Reshaping a minibinder for a Variovorax DUF721 protein

The starting design is a helical minibinder of 90 residues: SEADRRLVEAIERAGREAVRRDDEEGFALLARVVANLMEDYGMPRVAREAFRRLARVIKALGASEKLEKIAERLAEEEGLEDVLEEVRSE

Its target is a DUF721 domain-containing protein from Variovorax, possibly just one domain of it: MSLHDAAAGAPTLGSLMARARDTAERLKAIEGLIPPAMRAAIQPGPAEGDVWCLLVKGSAAAAKLRQLSPMLVTRLKNRGWDVATIRIKVHTGR

The structures and binding effects here may be plausible, but all are computed, not measured.

The binder's first two helices lay nonpolar side chains against target L13, L16, M17 and A20, a greasy helical patch. Helix 2 also reaches the target's strands, where binder E39 forms a salt bridge with target K89. Below, target residues are labelled as such, and all others belong to the binder.

1. I11L+N36Q changes two residues that only graze the target: I11 in helix 1 at target L13, and N36 in helix 2 at target A20. The prediction is about level with the start, which remains the running best. L11 packs against target L13 and Q36 hydrogen-bonds to the backbone of target L16 and A20, to no evident benefit.

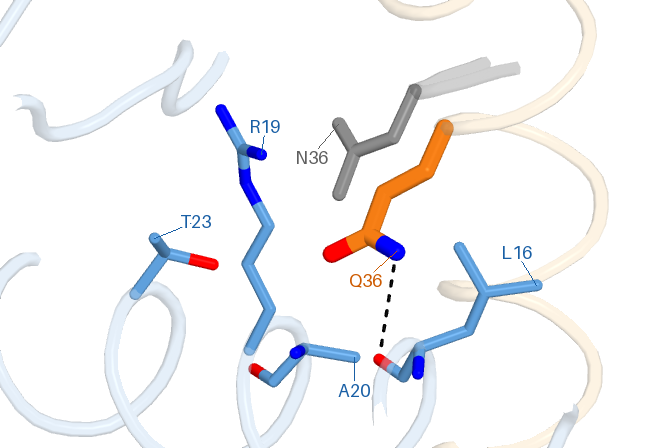
N36Q near target L16, R19, A20 and T23, with the old side chain gray, the new one orange and target residues blue. Dashes in these pictures mark polar contacts in a single prediction; the text follows the consensus of the predictions, so the two can differ.

2. In L29D+Y41I, helix 2's L29 starts against target M17, A20 and R21, while loop residue Y41 touches target P11 and L16 and hydrogen-bonds to target R19. This is a far poorer predicted binder. D29 gains a salt bridge to target R21 but leaves target A20, and I41 hardly reaches the surface. The lost packing probably outweighs the new charge pair.

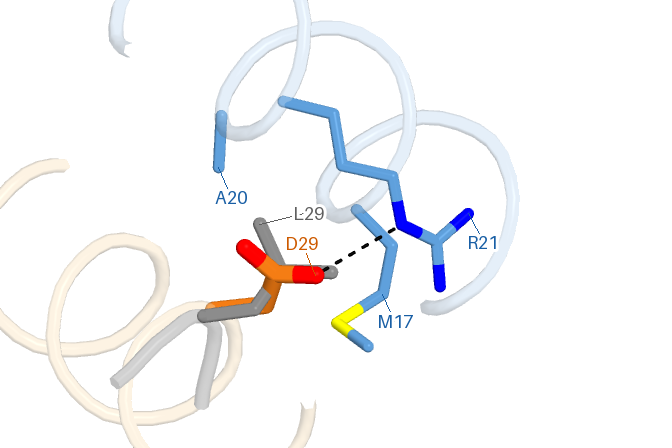
L29D beside target M17, A20 and R21.

3. R73Y+E81Q replaces helix 4's R73, which hydrogen-bonds to the backbone of target A40, and helix 5's E81, which brushes target R94. Predicted binding is essentially unchanged. Q81 has no lasting contact, but Y73 keeps the backbone bond, which may be all that position needs.

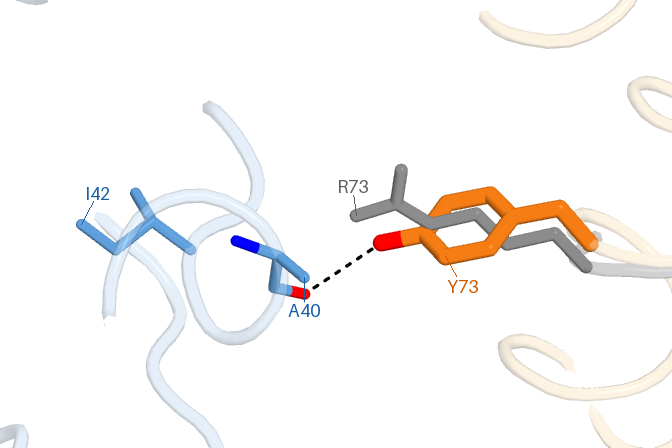
R73Y beside target A40 and I42.

4. A10W+R32W puts tryptophans where A10 in helix 1 meets target L13 and R32 in helix 2 meets target A20 and P44. The variant comes out far behind in the prediction, with no reliable placement on the target. One or both rings may be too bulky to fit.

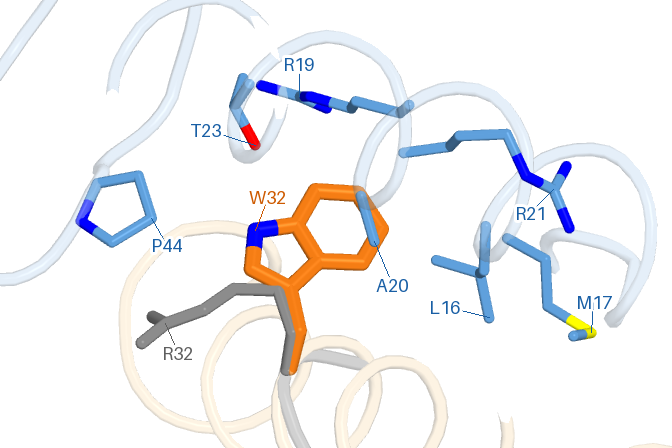
R32W laid onto the earlier design's pose, near target A20, T23 and P44.

5. V33W+E78Q alters V33, nestled among target L13, L16 and M17, and helix 4's E78, which skims target Q43 and H91. The result is a much poorer predicted binder whose docking is uncertain. The likelier cause is W33, which could crowd the greasy patch and hold helix 2 away.

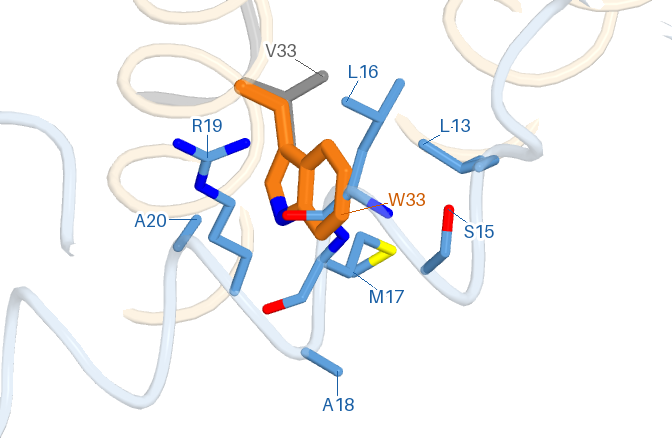
V33W laid onto the earlier design's pose, near target L13, L16 and M17.

6. L30F+M43L+E81D acts on L30 at target M17, loop residue M43 at target P11, and the peripheral E81. It comes out behind in the prediction. F30 and L43 keep those partners, but V33 loses target L13, and helix 4 loses target K57 and Q43. The larger ring might shift the binder, though no swap is tested alone.

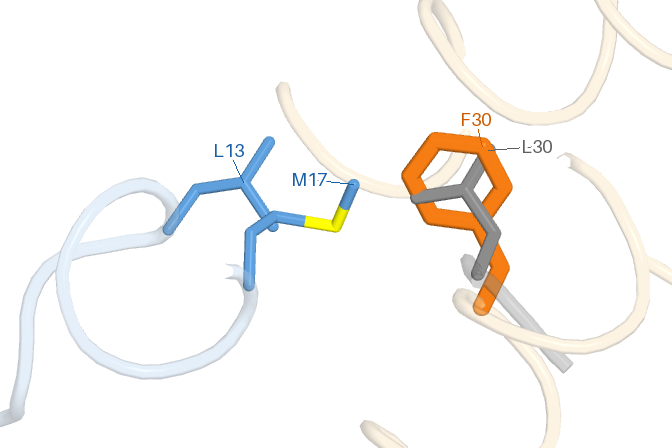
L30F beside target L13 and M17.

7. L7Y+Y41V+G79Y changes helix 1's L7, which rests on target L13 and L16; Y41, on target P11, L16 and R19; and loop residue G79, just within reach of target R94. The variant falls far behind in the prediction and has no dependable pose. Added bulk at 7 and reduced reach at 41 could both disturb packing around target L16.

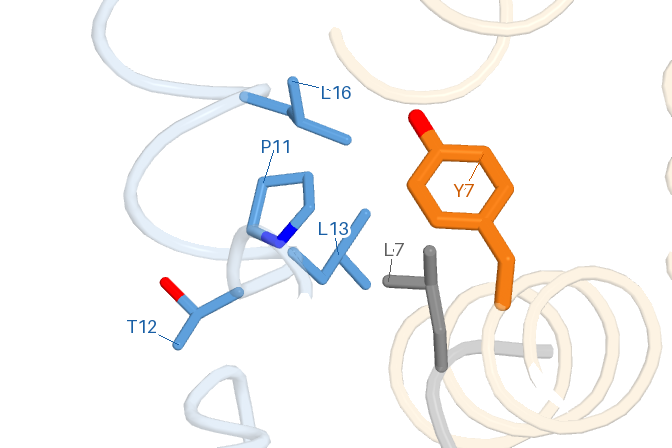
L7Y beside target P11, T12, L13 and L16.

8. D4E+R32I lengthens helix 1's D4, which grazes target A10, and shortens R32, which lies against target A20 and P44. This makes a poorer predicted binder. E4 stays marginal, and I32 keeps only target A20. In this setting, isoleucine seems too short to span the target's helix and strand.

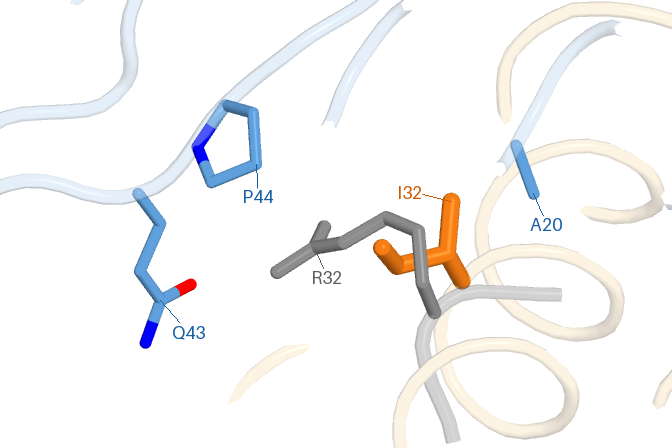
R32I beside target A20, Q43 and P44.

9. L7E+L29E puts acids in place of leucines covering target L13 and L16, and target M17, A20 and R21, respectively. In the prediction it lands far behind, without a trustworthy bound arrangement. Burying charge against nonpolar side chains is costly, which plausibly explains the drop.

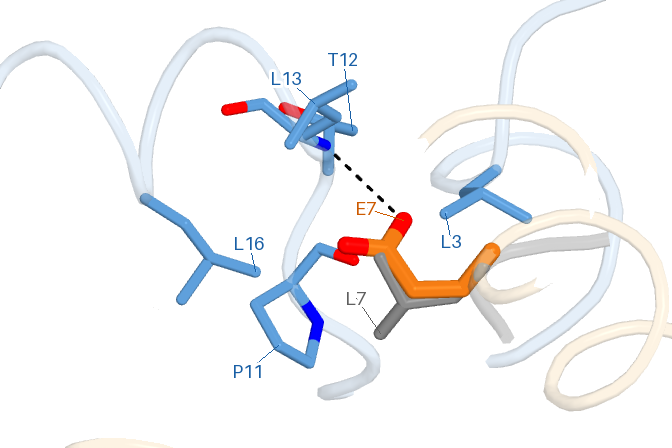
L7E beside target P11, T12, L13 and L16.

10. L29E+D40Q+E81V changes L29 on the greasy patch, the outlying E81, and helix 2's D40, which pairs with target R19 and touches target P46. A poorer predicted binder results. E29 forms a salt bridge with target R21 but leaves target A20, while Q40 touches target G45 and P46 without the old salt bridge. Either loss could matter. Since E29 still allows a pose here, L7E probably contributed in variant 9.

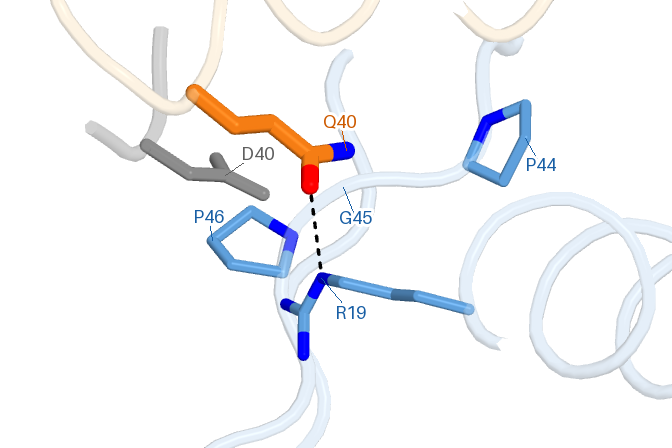
D40Q beside target R19, P44, G45 and P46.

11. R32I+V57I swaps R32, at target A20 and P44, along with helix 3's V57, which has no steady partner on the target. The pair comes out behind in the prediction. I57 stays off the interface and I32 again misses target P44, strengthening the suspicion that this contact matters.

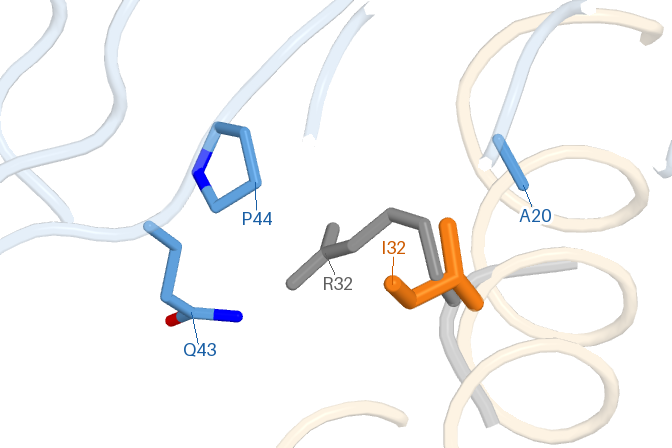
R32I with target A20, Q43 and P44.

12. R20E+N36Q+D40F changes helix 1's R20, off the interface; N36, grazing target A20; and D40, at target R19 and P46. This is a better predicted binder and becomes the running best. F40 gives up the salt bridge and spreads over target G45, P46, C53 and L55. Q36 hydrogen-bonds to the backbone of target P44, while E20 stays clear. The ring's cover of nonpolar strand surface is a likely source of the gain, though the swaps cannot be separated.

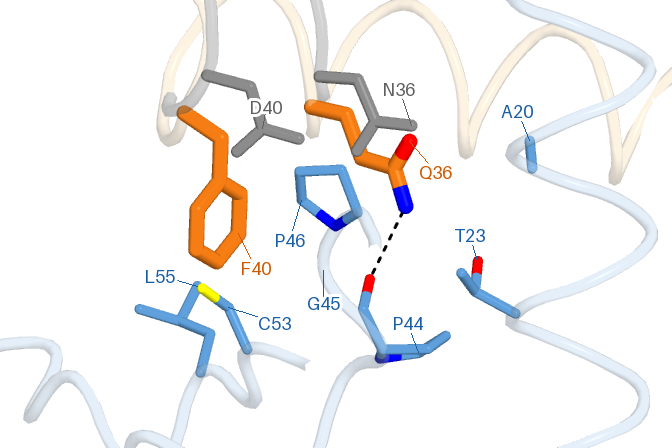
D40F and N36Q beside target P44, G45, P46, C53 and L55.

13. V33W+E39F+Y41N builds on that design, where V33 touches target L16 and M17, E39 holds target L55 and K89, and Y41 lies on target L16, R19 and P46. It is a far poorer predicted binder, with no convincing pose. W33 is again suspect, but removing the charge at 39 or the ring at 41 could also hurt.

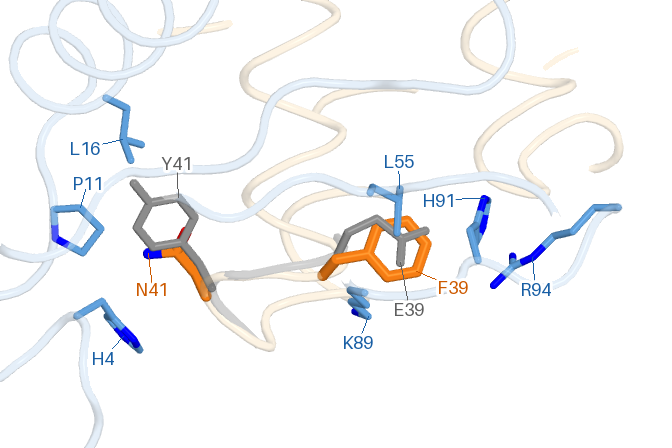
Y41N and E39F laid onto the earlier design's pose, near target P11, L16, L55 and K89.

14. V33L+A35T modestly enlarges two helix 2 residues: V33, at target L16 and M17, and A35, which skims target Q43. The prediction is roughly a tie, and neither swap is kept. L33 retains only target L16, and T35 just brushes target Q43 and L55. Both sites apparently tolerate a little growth.

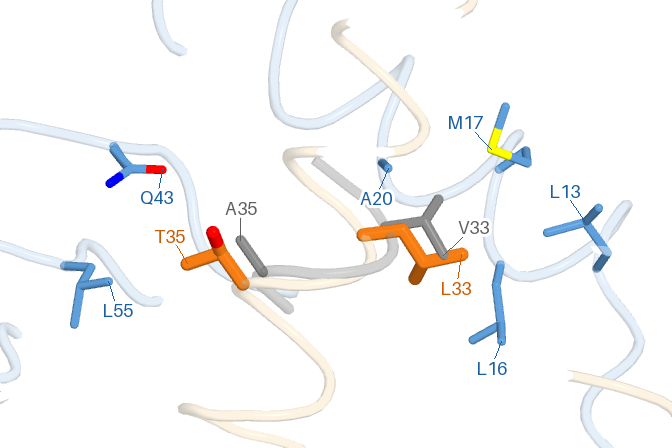
V33L and A35T beside target L16, M17, Q43 and L55.

15. R32I+A35R replaces R32, still on target A20 and P44, and A35, a helical turn away near target Q43. The variant comes out far ahead in the prediction and becomes the running best. R35 hydrogen-bonds to target Q43 and lies along both it and target L55. I32 now keeps target P44 as well as target A20. Perhaps R35, with Q36 and F40 already present, seats helix 2 so that isoleucine fits as it did not in variants 8 and 11.

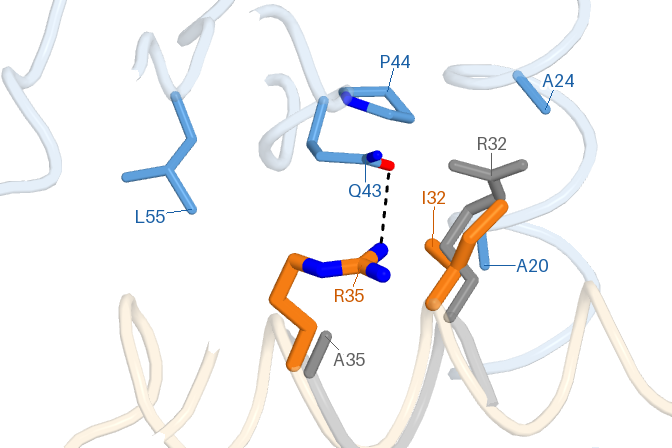
R32I and A35R beside target A20, A24, Q43, P44 and L55.

16. A10L+V33I+E39R changes A10 at target L13, V33 at target L16 and M17, and E39 at target L55, K89 and H91. The prediction puts it far behind the running best. The new residues keep the same neighbours, but R39 cannot form the salt bridge with target K89, and I11 and L30 lose some packing. Charge repulsion is a likely cause, possibly compounded by crowding at the greasy patch.

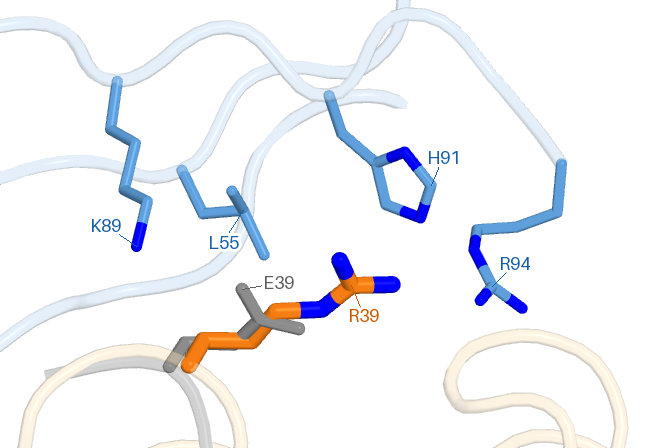
E39R beside target L55, K89, H91 and R94.

The overall best is variant 15, a far better predicted binder than the start, with a confidently modelled interface. It carries R20E+R32I+A35R+N36Q+D40F: SEADRRLVEAIERAGREAVERDDEEGFALLAIVVRQLMEFYGMPRVAREAFRRLARVIKALGASEKLEKIAERLAEEEGLEDVLEEVRSE

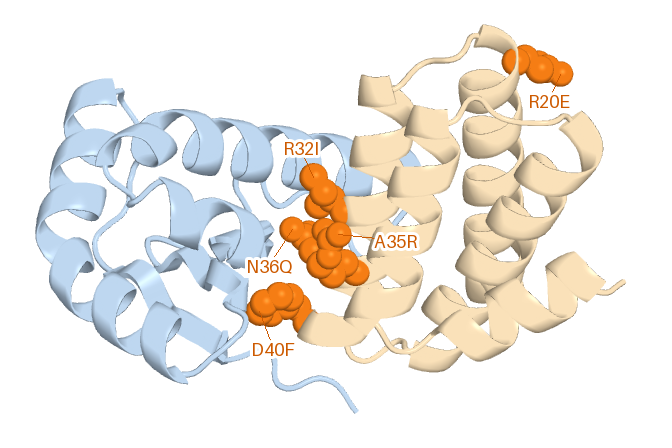
The final complex, with the target pale blue, the binder pale orange and side chains that differ from the start as orange spheres.

The predictions favor a binder that covers both the target's helical patch and its strands. On the patch, they favor aliphatic side chains at binder positions 7, 29, 30 and 33, a small one at 10, and tyrosine at 41 against target L16. Variants with acids at 7 or 29, aromatic rings at 7, 10, 30, 32 or 33, or smaller residues at 41 all fall behind, though always with other swaps present.

On the strands, the favored combination is an aromatic ring at 40 over target P46, C53 and L55, a long hydrogen-bond donor at 35 for target Q43, and glutamine at 36 for the backbone of target P44. Isoleucine at 32 comes out ahead only in that company. Position 39 appears best kept acidic, facing target K89, and position 73 able to hydrogen-bond to the backbone of target A40.